Q: The target is the bacterial large ribosomal subunit protein uL24: MFRIRKGDRVKILSGKDKGKIGKVLRVIVSKKRVVVEGANIVKKHMRKRSEAEPGGIREIPASVHISNVSLFCPNCNNQTKFITRILEDKSKIRVCKKCGKPI

The starting design is a minibinder: GRISEEEMNRLYIILYPYGEENEAEYERQGLITTREIVEYYRDNPEEDFDAETLALFEKFLAAA

Predicted structure:
Amino acid sequence: MFRIRKGDRVKILSGKDKGKIGKVLRVIVSKKRVVVEGANIVKKHMRKRSEAEPGGIREIPASVHISNVSLFCPNCNNQTKFITRILEDKSKIRVCKKCGKPI
Amino acid sequence: GRISEEEMNRLYIILYPYGEENEAEYERQGLITTREIVEYYRDNPEEDFDAETLALFEKFLAAA
Repeated sequence: MFRIRKGDRVKILSGKDKGKIGKVLRVIVSKKRVVVEGANIVKKHMRKRSEAEPGGIREIPASVHISNVSLFCPNCNNQTKFITRILEDKSKIRVCKKCGKPI
Repeated sequence: GRISEEEMNRLYIILYPYGEENEAEYERQGLITTREIVEYYRDNPEEDFDAETLALFEKFLAAA
């Protein structure tokens, strides 16, 4: 299973949003879910509950299970997997398995 | 300080990743207002809440 991070680009693999590519906005590790910009959009009626909480309708990307996303490499313009490369200064980077560029 | 519409949208994305399930759970816990929900999470942060998220909570609480 790929380890997905906030800020990664991912491709949706199934459901009504299949084929969409979006940025990961939140990773919920305990439930193995991610929130992806532009995917799984739901309309939420927000009730006015106090002076600081205005009501209204908001469109919110709800989470999807990580098994339904794949890392997307912007360099290859393709879904991909990554490998971890240890640099000479001992730091680690993720690189695209297909093109070898950092992601 | 004033919280922007974009910041409010980011807050709601954090609070409702499961949609109606979140609302039902908050009701079960007696968390009725957004302020109450944010106060709960400030005191009981989830593992994935980073510093940016916690700062957003504090900004909302200060503005409200």

All structures and binding outcomes here are computer predictions, not measurements.

Do three swaps in the binder, I to Q at position 14, T to D at position 33 and E to L at position 46, make it stickier to the target?

A: No, it is predicted to be far less sticky. In the starting design, I14 hydrogen bonds to target R26 through its backbone, E46 forms a salt bridge with that arginine, and T33 rests against target R49. The variant has no reliable modelled placement. Leucine cannot keep the salt bridge, which may contribute, but any of the swaps could be responsible.

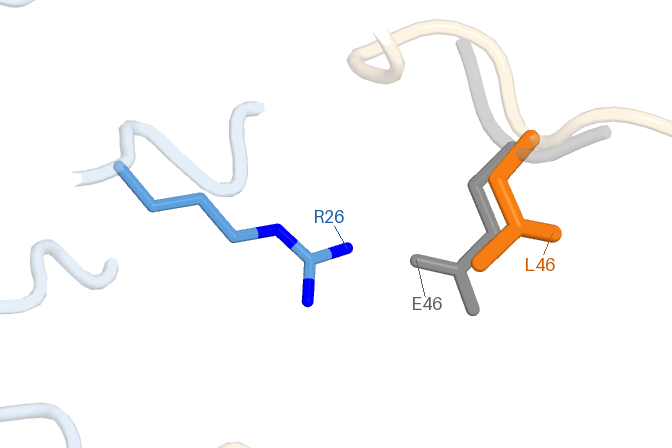
E to L at position 46 near target R26, overlaid on the earlier design's pose, with the old side chain gray, the new one orange and target residues blue. Only one of the repeated predictions is pictured each time, with dashes for its possible hydrogen bonds; a bond that most other predictions lack is treated as absent in the text.

Q: How should I to L at position 14, R to K at position 35 and A to S at position 63 rank against the starting design?

A: Above it in predicted binding, so this becomes the best design so far. L14, in the first helix, keeps the backbone hydrogen bond to target R26. Position 35 gives up a faint touch on target E53, position 63 has no lasting contact either way, and binder D48 stops packing against target V27. These contacts don't explain the gain.

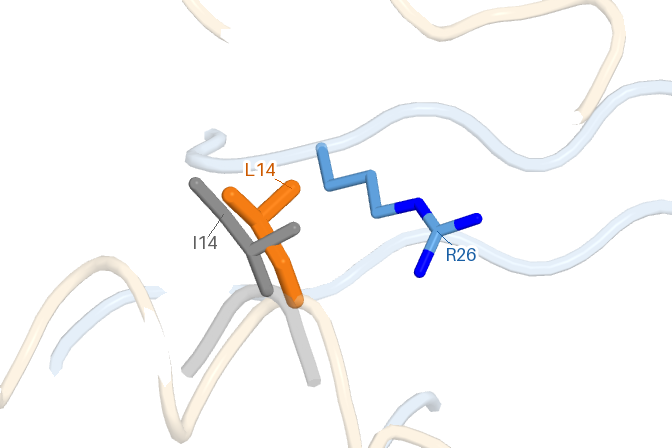
I to L at position 14, with target R26.

Q: Tighter, looser or the same with Y to M at position 12, P to Y at position 17 and E to Y at position 23?

A: Much looser, the prediction says, with no dependable binding position. In the best design so far, Y12 packs against target M46 and R58 and hydrogen bonds to E53, while E23 pairs with target K44. The loop residue P17 sits against target I28, and its backbone hydrogen bonds to target S63. Replacing a rigid proline could disturb that loop, though the lost charge at 23 is another candidate.

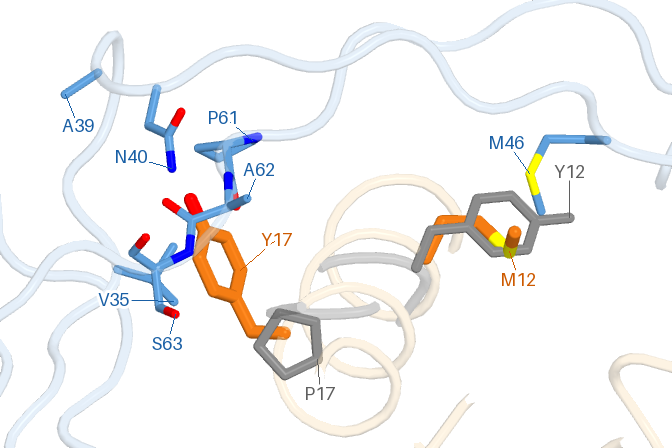
P to Y at position 17 and Y to M at position 12, overlaid on the earlier pose near target M46, P61, A62 and S63.

Q: Do E to D at position 23, E to S at position 46 and D to S at position 50 make the binder stickier?

A: No, far less sticky in the prediction, which finds no convincing arrangement. The original residues form salt bridges with target K44, R26 and K6, respectively. Aspartate keeps its charge, but the serines do not, plausibly weakening attraction to this positively charged surface.

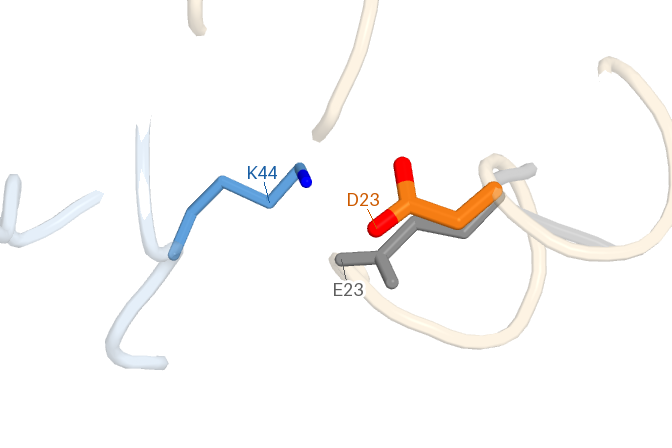
E to D at position 23, overlaid on the earlier pose beside target K44.

Q: Where do Y to V at position 12 and E to M at position 46 rank against the best design so far?

A: Below it in predicted binding. V12 still packs against target M46 and R58 and adds I60, while binder M8 gains contact with R58. However, the tyrosine's hydrogen bond to target E53 disappears, and the methionine at 46 only grazes target R26, where glutamate made a salt bridge. The polar losses may outweigh the new packing.

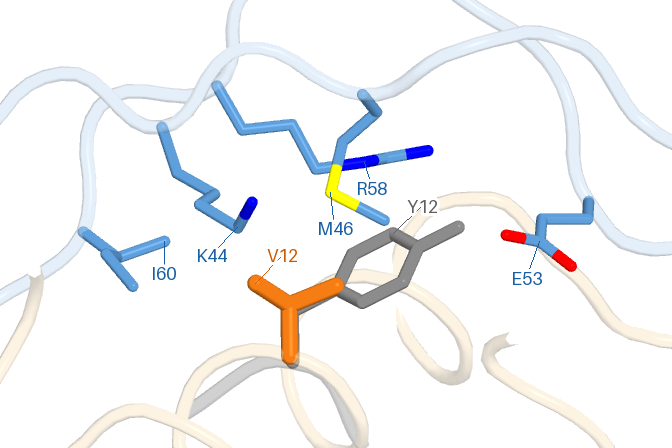
Y to V at position 12, with target K44, M46, E53, R58 and I60.

Q: What is the verdict on Y to H at position 16 with F to L at position 60?

A: Much looser predicted binding, and the complex is left uncertain. The loop residue Y16 normally lies against target K44, and F60, in the fourth helix, brushes target E53. Both replacements are smaller, so they might reduce packing against the target or within the binder.

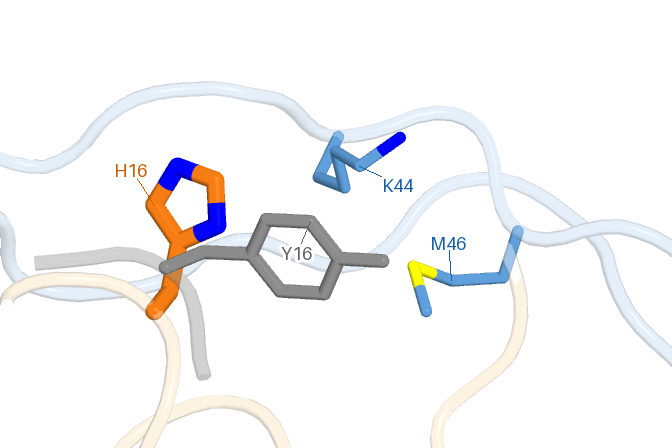
Y to H at position 16, overlaid on the earlier pose beside target K44 and M46.

Q: Is the binder stickier with E to H at position 5, E to M at position 23 and F to P at position 60?

A: No, it is expected to be far less sticky, with no trustworthy fit. The swaps remove the acids that pair with target R58 and K44. They also put proline into the fourth helix, where it could break the backbone hydrogen bonding. Either lost charge or a distorted helix could account for the drop.

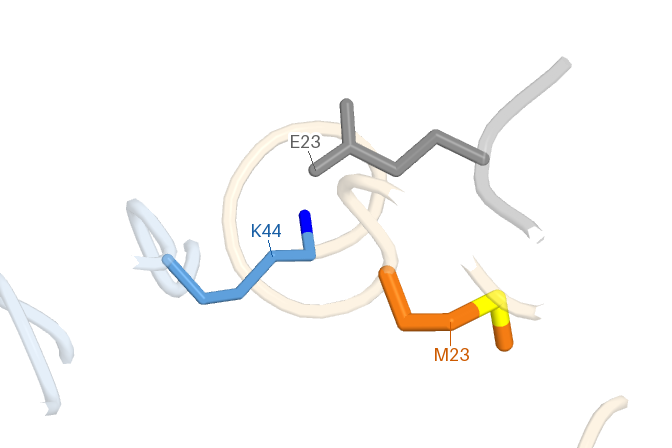
E to M at position 23, overlaid on the earlier pose beside target K44.

Q: How should I to Y at position 13 with E to D at position 23 be ranked?

A: Far below the best design so far, with no clear predicted binding mode. I13, in the first helix, packs against target P61, and a bulky tyrosine may not fit there. Aspartate also shortens the side chain reaching for target K44, and this design cannot separate the two effects.

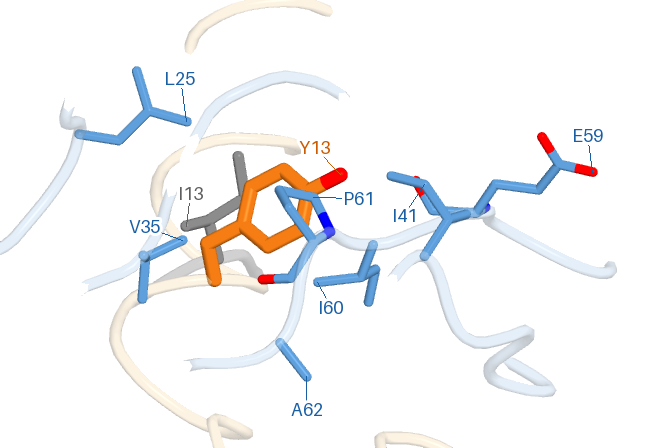
I to Y at position 13, overlaid on the earlier pose near target I60, P61 and A62.

Q: Tighter, looser or the same for N to K at position 9, T to V at position 34 and L to M at position 54?

A: Much looser by prediction, without a settled position on the target. T34, in the third helix, hydrogen bonds to target E53, and valine has a similar shape but no hydroxyl. N9 lightly touches target R58, which could repel a lysine. L54 has no regular target contact.

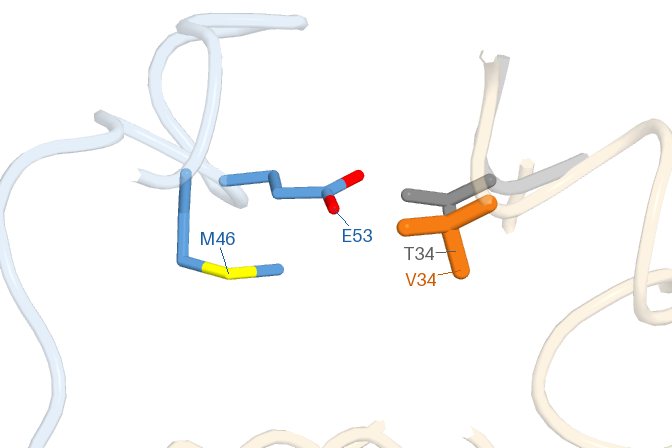
T to V at position 34, overlaid on the earlier pose near target M46 and E53.

Q: Do E to A at position 5, L to I at position 11 and L to I at position 14 make it stickier?

A: No, it is predicted to be far less sticky, and its placement is unreliable. Alanine removes the salt bridge to target R58. L11 makes no sustained target contact, and the backbone bond from position 14 to target R26 also formed with the starting design's isoleucine. That makes the lost acid a suspect, although two extra beta-branched residues could also strain the first helix.

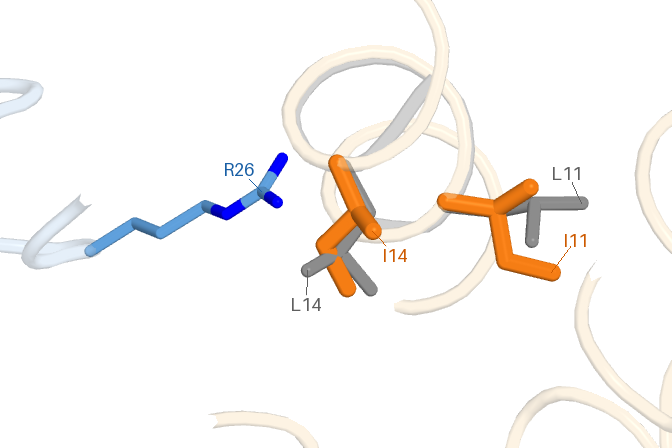
L to I at positions 14 and 11, overlaid on the earlier pose near target R26.

Q: Where do R to K at position 2, L to R at position 14 and D to K at position 50 rank?

A: Far below the best design so far in the prediction, which cannot place the binder with confidence. R2 has no stable target contact. The other swaps put positive charge near target R26 and turn the acidic partner of target K6 into a lysine, so repulsion is a reasonable explanation.

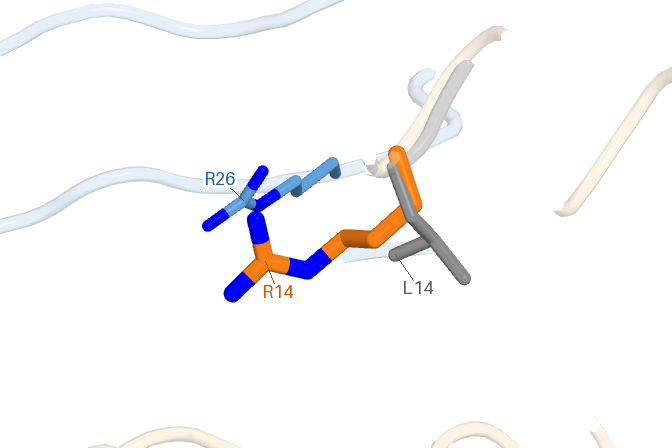
L to R at position 14, overlaid on the earlier pose beside target R26.

Q: What is the verdict on E to D at position 5, Y to V at position 12 and F to Y at position 60?

A: Tighter predicted binding, making this the best design so far, with all three swaps carried forward. D5 keeps the salt bridge to target R58. V12 packs against target K44, M46, R58 and I60, and binder M8 joins in on R58. The hydrogen bond from Y12 to target E53 is gone, but Y60 now supplies one where phenylalanine hardly made contact.

Valine at 12 fared worse earlier, alongside methionine at 46 and without Y60. Its value may therefore depend on which polar contacts accompany it.

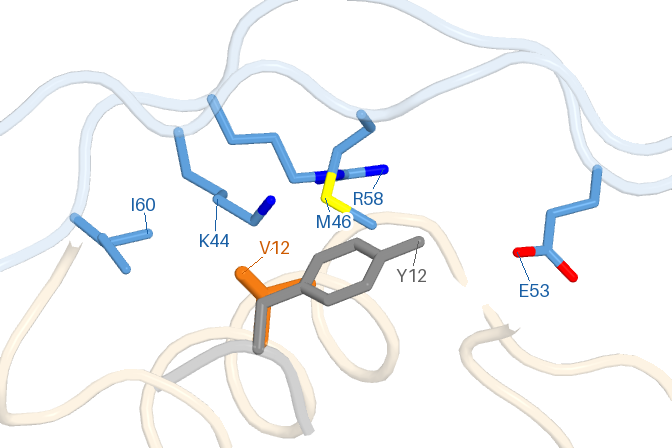
Y to V at position 12, with target K44, M46, E53, R58 and I60.

Q: Is it stickier with L to E at position 14, E to D at position 46 and F to S at position 49?

A: No, far less sticky in the model, with no credible docking arrangement. All three positions involve target R26: L14 bonds to it through the backbone, E46 now only skims it, and F49 packs against it. Adding an acid near this arginine evidently isn't enough, perhaps because losing leucine and phenylalanine removes nonpolar support.

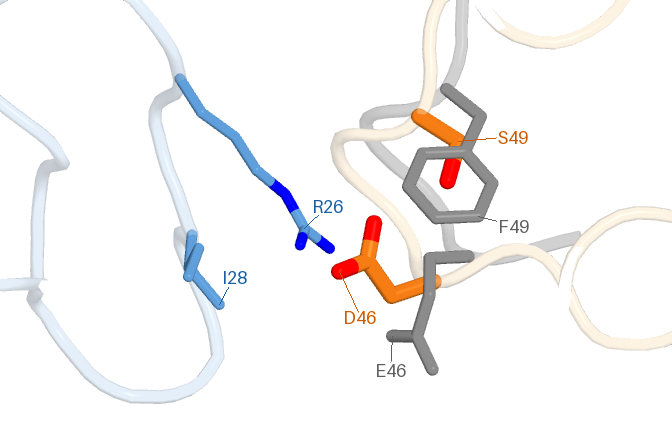
E to D at position 46 and F to S at position 49, overlaid on the earlier pose near target R26 and I28.

Q: How should E to D at position 23 with I to H at position 32 be ranked?

A: Above the best design so far in predicted binding, so both swaps are kept. D23, in the second helix, retains the salt bridge to target K44, although neither it nor V12 now packs against that lysine. H32 loses the backbone hydrogen bond that isoleucine made to target R49. The contacts don't account for the improvement. Still, aspartate is tolerated here, suggesting that its earlier poor showings came from the accompanying swaps or the different background.

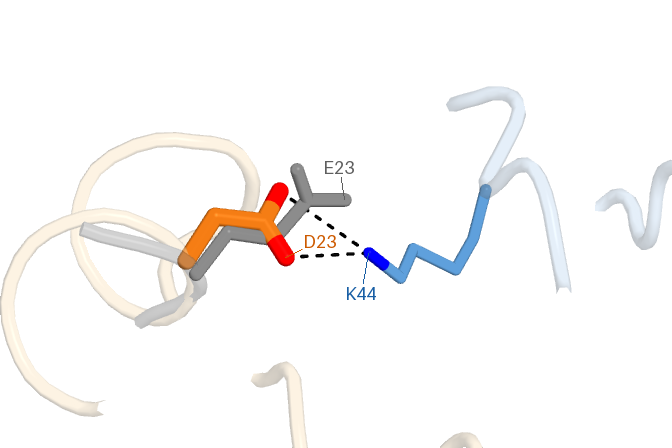
E to D at position 23, with target K44.

Q: Tighter, looser or the same with Y to F at position 18 and K to P at position 35?

A: About the same predicted binding, so neither swap is kept. In the loop, F18 packs against target I28, K31 and R33 just as tyrosine does, suggesting that the ring matters more than the hydroxyl. P35 makes glancing contact with target E53, where lysine had no steady partner.

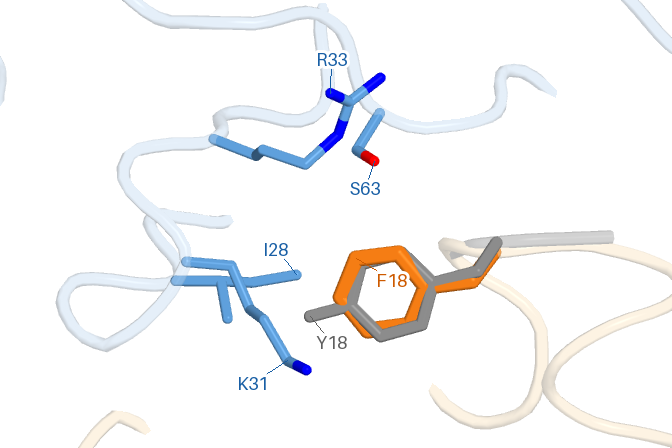
Y to F at position 18, with target I28, K31, R33 and S63.

Q: Do P to E at position 17, D to E at position 48 and F to Q at position 49 make it stickier?

A: No, it is predicted to be far less sticky, with no well-defined complex. P17 normally contacts target I28 and S63. D48 forms a salt bridge with target R26 and packs against R26 and V27, while F49 also leans on R26. The swaps keep the charge at 48 but remove both rings, which may cost loop shape and packing.

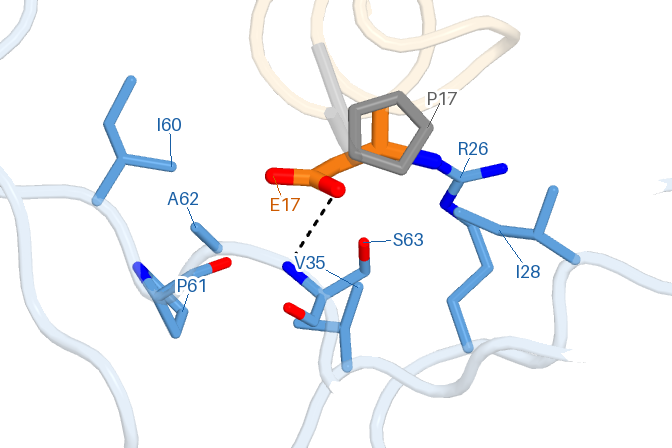
P to E at position 17, with target R26, I28, P61, A62 and S63.

Q: Which design is best overall?

A: The one that adds D23 and H32 to the earlier L14, K35, S63, D5, V12 and Y60. It is predicted to bind far better than the start, with a confidently modelled interface. Its sequence is: GRISDEEMNRLVILLYPYGEENDAEYERQGLHTTKEIVEYYRDNPEEDFDAETLALFEKYLASA

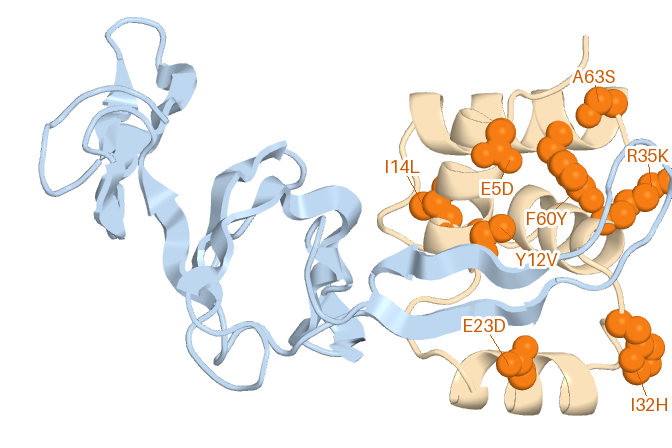
The final complex, with the target pale blue, the binder pale orange and side chains that differ from the start as orange spheres.

Q: What does this target want from a binder?

A: The predictions favor acids facing its basic residues: binder D5 with target R58, D23 with K44, D48 with R26, and D50 and E52 with K6. They also favor nonpolar packing from the first helix, with M8, V12 and I13 covering target M46, R58, I60 and P61, and L14 offering its backbone to R26.

In the following loop, the favored design has Y16 against target K44, P17 against I28 with backbone bonds to S63, and an aromatic ring at 18 against I28, K31 and R33. Elsewhere, binder T33 rests on target R49, F49 packs against R26, and Y60 hydrogen bonds to E53.

The predictions argue against removing or reversing the interface acids, placing charge at 14, enlarging I13, or replacing P17 or F49. Every design changes several residues together, so these cautions are inferences from combinations of swaps.